# A minibinder for nitrogen regulatory protein P-II 1

The target was nitrogen regulatory protein P-II 1 from Aeriscardovia aeriphila, a member of a family of metabolic signalling proteins.

Target sequence: MKIVTAVIKPECLDACKTALAQAGVRGMTLTSVSGFGQEVGHSEVYRGARYNSDLITRVRIDVVSADEDADTLVNVLVEAAKTGNDGDGFIWVAPLDRVVRINTGDENEAAL

Starting binder, 79 residues: DNYFEMRDKKDLEKYVKEAAKKYPKYISEKDAEDLIRYIEEGDEERFIELVVRIFKESGDYDLGMGLMALFWAYQQVNQ

The predicted pose of the binder on its target:
């Protein structure tokens, strides 16, 4: 099992959700995170600490995947989130030892 | 190019060292050692302080976001 994670511009979120759904993804976790970008004239707050305007909101998407599907999901997310400009974001893949669907108790690939 | 795999500390060290080689004006050898240590220890406060400095000096959004991504990715594999 693998976890595929993307940190993207908020304006790309709907495209990413649509593309993941079309690739057969049935669920994802969305998290608001701070990233670097331009902002006019205010402080950002990160985990209770105040920072100057160097940090702006980004969206983190986490998708659990079978090993064999991870490359497909990376490609799907790259195309959906790409604008060609700086700060488009990053995608990474990490190993995941065990997945359990809470409502059924299904494990690993069966939980998907 | 904004894609990587994170499996363990060897991957973390590789990516931080690659970033320091690509941006030697903004990431010293000590900065690279500190980045690796803060990420490995999960010292988010010291990590963010260092990355904010690197970003302010470089003005490079991909560098700043890439370092943040390494922090988040390593916490998932936690060795």
């Amino acid at each position: 099992m693998k976890i595929v994670t993307a940190v993207i511009k908020p304006e790309c979120l709907d495209a990413c959700k649509t593309a993941l759904a079309q690739a057969g993804v049935r669920g994802m976790t969305l998290t608001s995170v701070s990233g670097f970008g331009q902002e006019v004239g205010h402080s950002e707050v990160y985990r209770g600490a105040r920072y100057n305007s160097d940090l702006i909101t980004r969206v983190r998407i986490d998708v659990v995947s079978a090993d064999e599907d991870a490359d497909t999901l990376v490609n799907v997310l790259v195309e959906a989130a790409k604008t060609g400009n700086d700060g488009d974001g990053f995608i990474w893949v990490a190993p995941l030892d065990r997945v359990v669907r809470i409502n059924t108790g299904d494990e690993n690939e069966a939980a998907l | 190019d904004n894609y990587f795999e994170m499996r363990d500390k060897k991957d973390l060290e590789k990516y931080v060292k690659e970033a320091a080689k690509k941006y030697p004006k903004y990431i010293s050898e000590k900065d690279a050692e500190d980045l690796i240590r803060y990420i490995e220890e999960g010292d988010e406060e010291r990590f963010i302080e260092l990355v904010v400095r690197i970003f302010k000096e470089s003005g490079d959004y991909d560098l700043g976001m890439g370092l943040m991504a390494l922090f988040w990715a390593y916490q998932q594999v936690n060795q």

The site comprised a sheet face bearing V7, V33, F90 and W92, a polar patch around T5, R60 and D62, and an excursion running from F36 through Y46 to D54. The binder's first strand paired with target I91 and V93, its fourth helix lay across the sheet, and its third helix met F36 and Y46.

All structures and binding outcomes here were computed, and none came from experiment. Each mutant was compared with the incumbent, the best design up to that point.

## Q76A

Binder Q76, in the fourth helix, hydrogen-bonded to target T5, D62 and W92. With alanine there, the design was expected to be a weaker binder. It could not be placed confidently on the target, plausibly because a methyl group cannot replace those bonds.

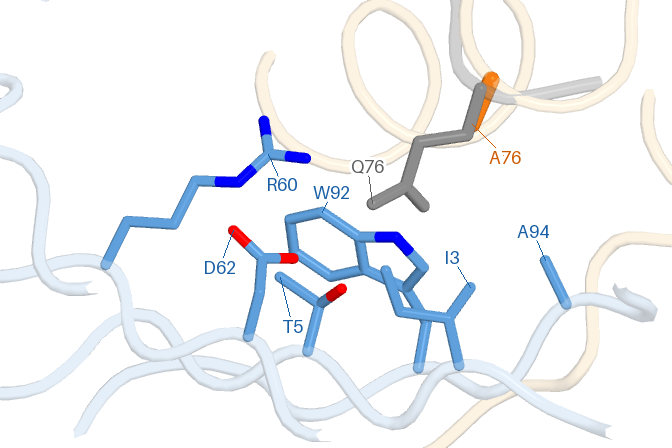
Q76A near target T5, D62 and W92, with the old side chain gray, the new one orange and target residues blue. Here and below, any dashes link polar atoms that lie close in one sampled model; some don't hold up in repeat predictions, and the text doesn't count them.

## F55H

Binder F55, in the third helix, rested against target F36 and D54. The histidine mutant came out ahead in the prediction and became the incumbent. H55 kept both contacts and added a hydrogen bond to D54, while binder Y61 reached target Q38. A polar ring probably suited this border between an aromatic and an acidic residue.

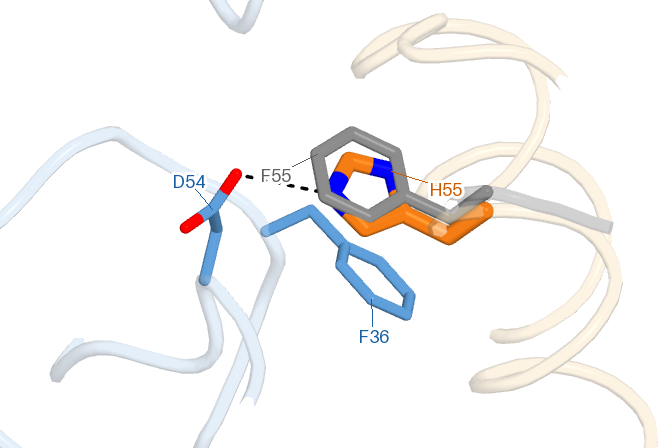
F55H beside target F36 and D54.

## Q76E

Glutamate replaced binder Q76, the hydrogen-bond partner of target T5, D62 and W92. Computed binding went down sharply. E76 formed a salt bridge with target R60 but lost the original bonds. Although shaped like glutamine, charged glutamate cannot donate a hydrogen bond, which likely made it a poor neighbour for the acidic D62.

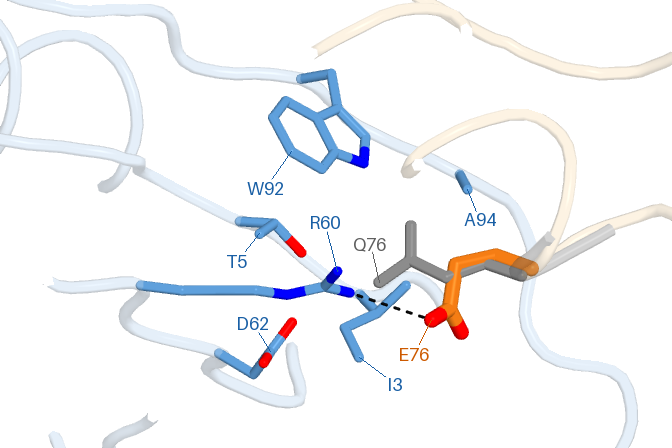
Q76E near target T5, R60, D62 and W92.

## M65N

Binder M65, in the fourth helix, touched target V7, G35, F36 and F90. The asparagine mutant outperformed the incumbent in silico and replaced it. N65 still met F36 and F90 and hydrogen-bonded to the F36 backbone, although binder D62 lost its bond to target G87. Satisfying a backbone polar group may have outweighed the lost hydrophobic contact.

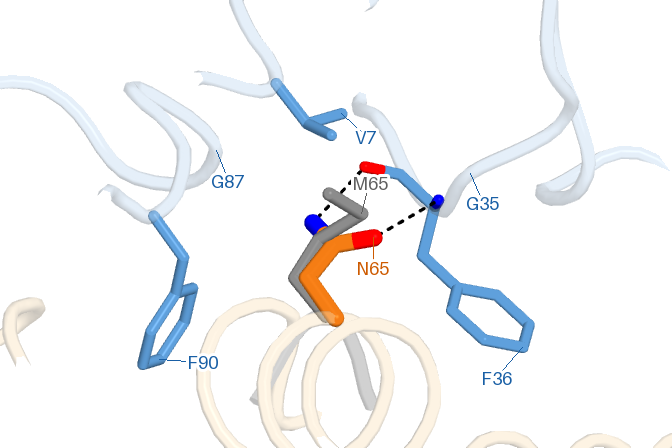
M65N among target V7, G35, F36 and F90.

## E5D

Binder E5, in the first strand, only grazed target V93. Shortening it to aspartate had a strongly negative predicted effect. D5 grazed V93 too, so its own contacts did not explain the result. Elsewhere, binder M68 left target F36 and binder V77 left target P95. Aspartate's low strand propensity may have unsettled the pairing.

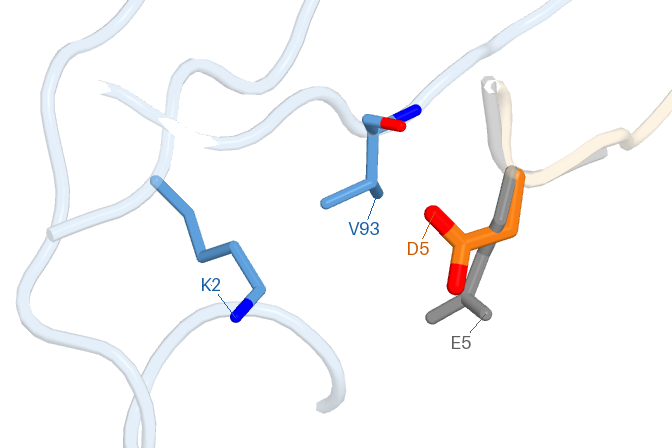
E5D near target K2 and V93.

## M6I

Binder M6, just past the first strand, made a backbone hydrogen bond with target V93. The isoleucine mutant came out behind in the prediction. That bond survived, but binder V77 lost contact with target P95. A branched side chain may have fitted this loop less well than flexible methionine.

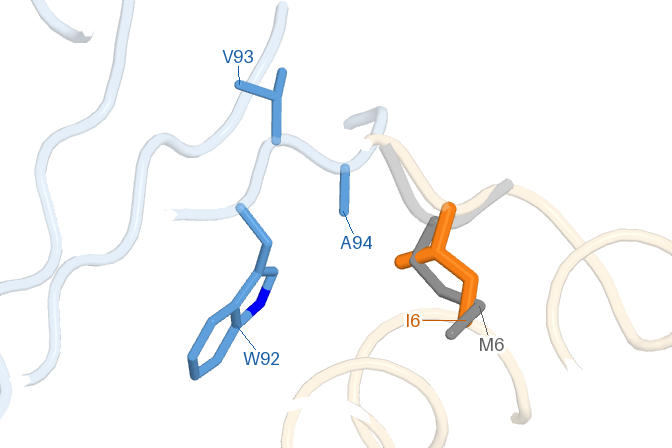
M6I beside target W92, V93 and A94.

## F4R

Binder F4 lay against target F90 and W92, and its backbone paired with I91 and V93. Arginine made the design a much weaker binder in the prediction. R4 kept only the V93 bond, and binder N2 lost its hold on target G89, F90 and I91. New polar contacts with target K2 and D71 did not compensate, suggesting that the phenyl ring had anchored the strand.

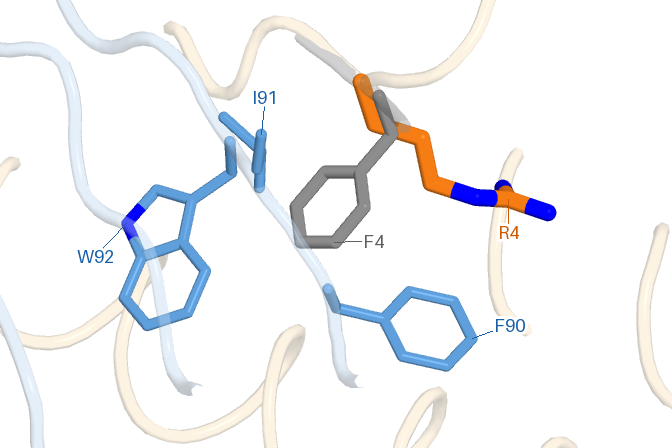
F4R near target F90, I91 and W92.

## E44F

Binder E44, in the third helix, touched and hydrogen-bonded to target Y46 and formed a salt bridge with R47. When it became phenylalanine, computed binding went down. F44 found no lasting partner, and binder I48 slipped off Y46. Holding this target loop apparently depended on polar interactions that a phenyl ring could not supply.

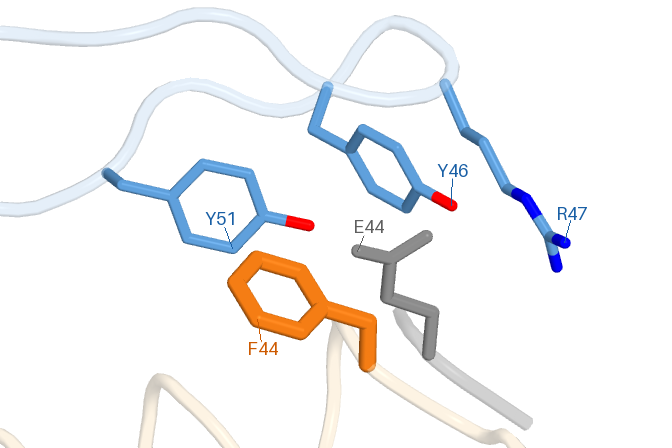
E44F near target Y46, R47 and Y51.

## A69L

Binder A69, in the fourth helix, sat against target F90 and W92. The leucine mutant underperformed by a wide margin in silico. No reliable bound arrangement emerged. The helix probably approached these rings so closely that a larger side chain had no room.

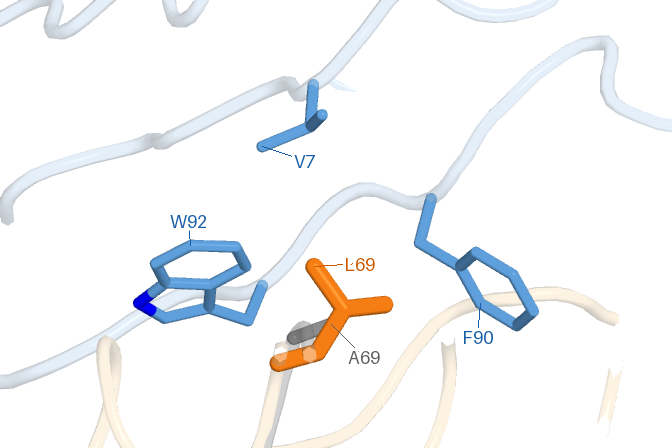
A69L facing target V7, F90 and W92.

## M6N

Binder M6, whose backbone bonded to target V93, was changed to asparagine. The predicted effect was negative and large. N6 lost the bond and merely brushed target V93, A94 and P95, while binder V77 again left P95. Methionine may have supported the local conformation in a way that neither isoleucine nor asparagine reproduced.

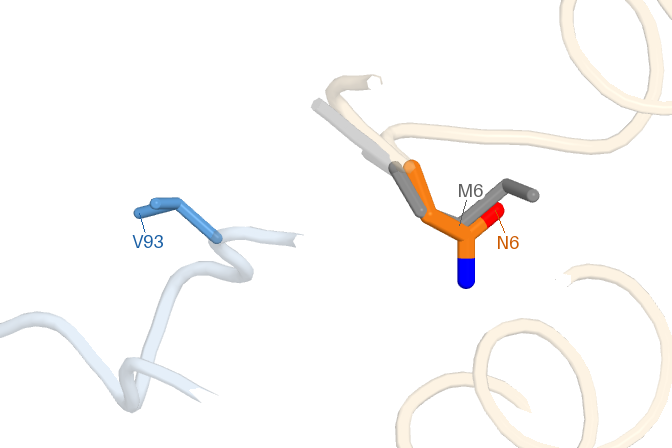
M6N beside target V93.

## Q76D

Aspartate took the place of binder Q76 and its amide, which bonded to target T5, D62 and W92. The mutant fell far behind in the prediction. D76 paired with target R60 but lay near the like charge of target D62. Together, the alanine, glutamate and aspartate mutants suggested that this patch favored a neutral group able both to donate and to accept hydrogen bonds.

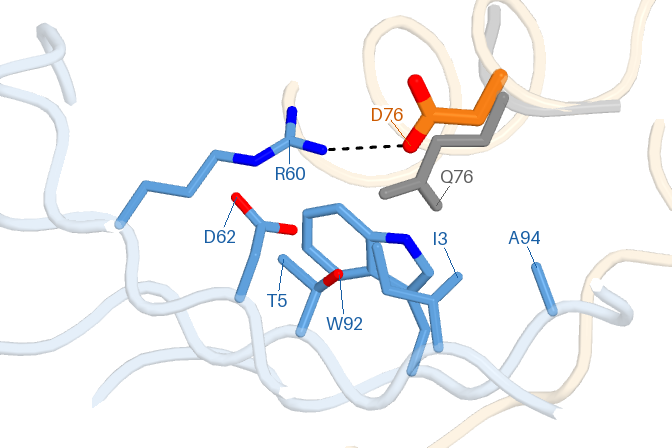
Q76D near target T5, R60, D62 and W92.

## E45Q

Binder E45, in the third helix, made only glancing contact with target R47 and Y51. Glutamine left computed binding essentially unchanged, and the incumbent stayed. Q45 had no persistent target contact, so the charge at this peripheral position probably contributed little.

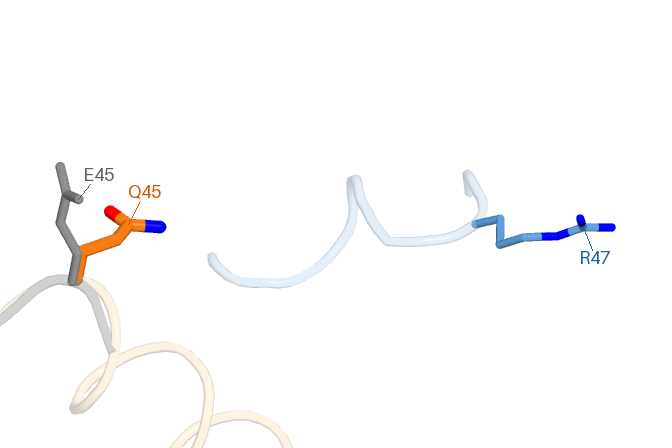
E45Q near target R47.

## W72M

Binder W72, in the fourth helix, covered target V7, V33 and W92. The predicted effect of methionine was positive, and this mutant became the incumbent. M72 retained those partners, while binder V52, K56 and M68 gained contacts with target L55, D54 and S34, respectively. A slimmer, flexible side chain may have let both helices settle more closely.

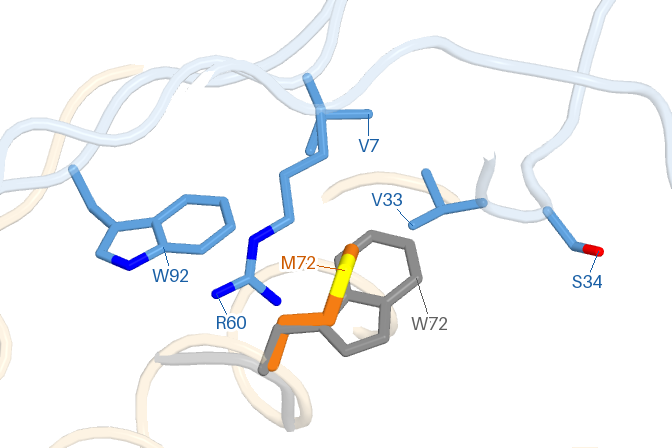
W72M among target V7, V33, S34 and W92.

## Y61F

Binder Y61, in the fourth helix, lay against target F36, G37, Q38 and D86. The phenylalanine mutant finished about level in the prediction and was not carried forward. F61 kept the same partners, suggesting that the hydroxyl added little to the ring's contact.

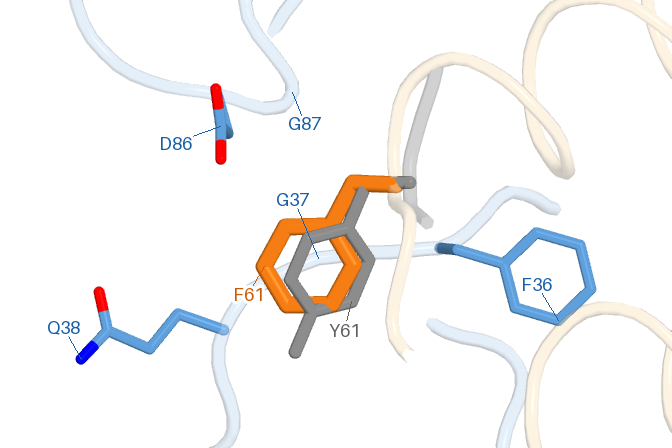
Y61F beside target F36, G37, Q38 and D86.

## A73S

Binder A73, in the fourth helix, touched target W92. The serine mutant was expected to be a weaker binder. S73 still touched W92, so the contacts offered no clear explanation. Burying a hydroxyl against the ring, or serine's lower helix propensity, could have been the cost.

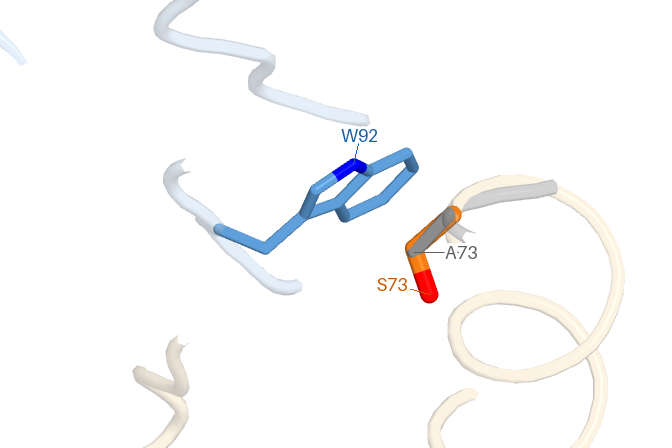
A73S against target W92.

## H55L

In the incumbent, binder H55 rested against target F36 and no longer bonded to D54. With leucine there, computed binding dropped steeply. L55 still met F36, but binder F4, V52 and K56 lost contacts with target F90, L55 and D54, respectively. Since histidine had also outperformed phenylalanine in silico, a small polar ring seemed to seat this helix better than a purely hydrophobic group.

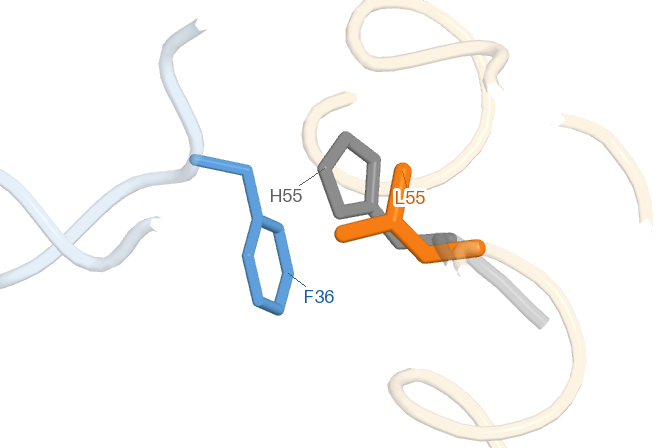
H55L beside target F36.

## F4W

Binder F4, which touched target F90 and W92 and paired with I91 and V93, was enlarged to tryptophan. The mutant underperformed heavily in silico. W4 preserved all these contacts, and binder E5 even gained a salt bridge with target K2. The contacts did not explain the loss, though the larger ring may have strained a space suited to phenylalanine.

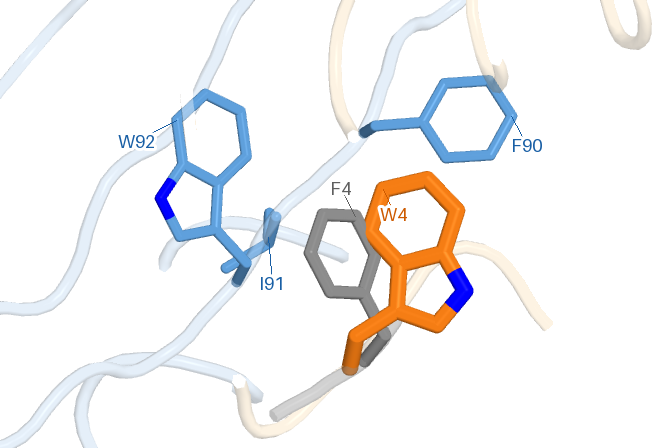
F4W near target F90, I91 and W92.

## The resulting design

The best design carried F55H, M65N and W72M. It came out far ahead of the starting binder in the prediction, with a confidently modelled interface.

Final sequence: DNYFEMRDKKDLEKYVKEAAKKYPKYISEKDAEDLIRYIEEGDEERFIELVVRIHKESGDYDLGNGLMALFMAYQQVNQ

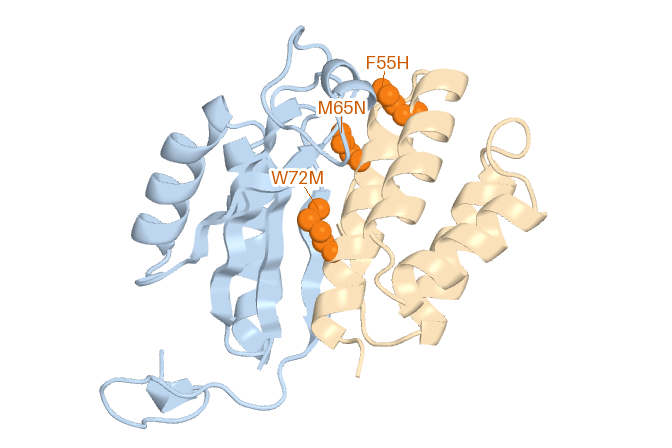
The final complex, with the target pale blue, the binder pale orange and the side chains that differ from the start as orange spheres.

## What the target wanted from a binder

The predictions favored a binder strand paired with target I91 and V93, with phenylalanine at binder position 4 against target F90 and W92, and with E5 and M6 retained. Across the sheet, they favored alanine at binder positions 69 and 73, flexible methionine at 72, and glutamine at 76 to bond with target T5, D62 and W92.

Around target F36, the preferred binder residues were histidine at 55 and asparagine at 65, with either tyrosine or phenylalanine at 61. Glutamate at 44 suited target Y46, while position 45 tolerated losing its charge.

The changes to avoid were alanine or an acid at 76, added bulk at 69, a hydroxyl at 73, arginine or tryptophan at 4, aspartate at 5, isoleucine or asparagine at 6, and purely hydrophobic replacements at 44 or 55. Computed binding favored close fit and well-placed neutral polar groups over larger side chains or new salt bridges.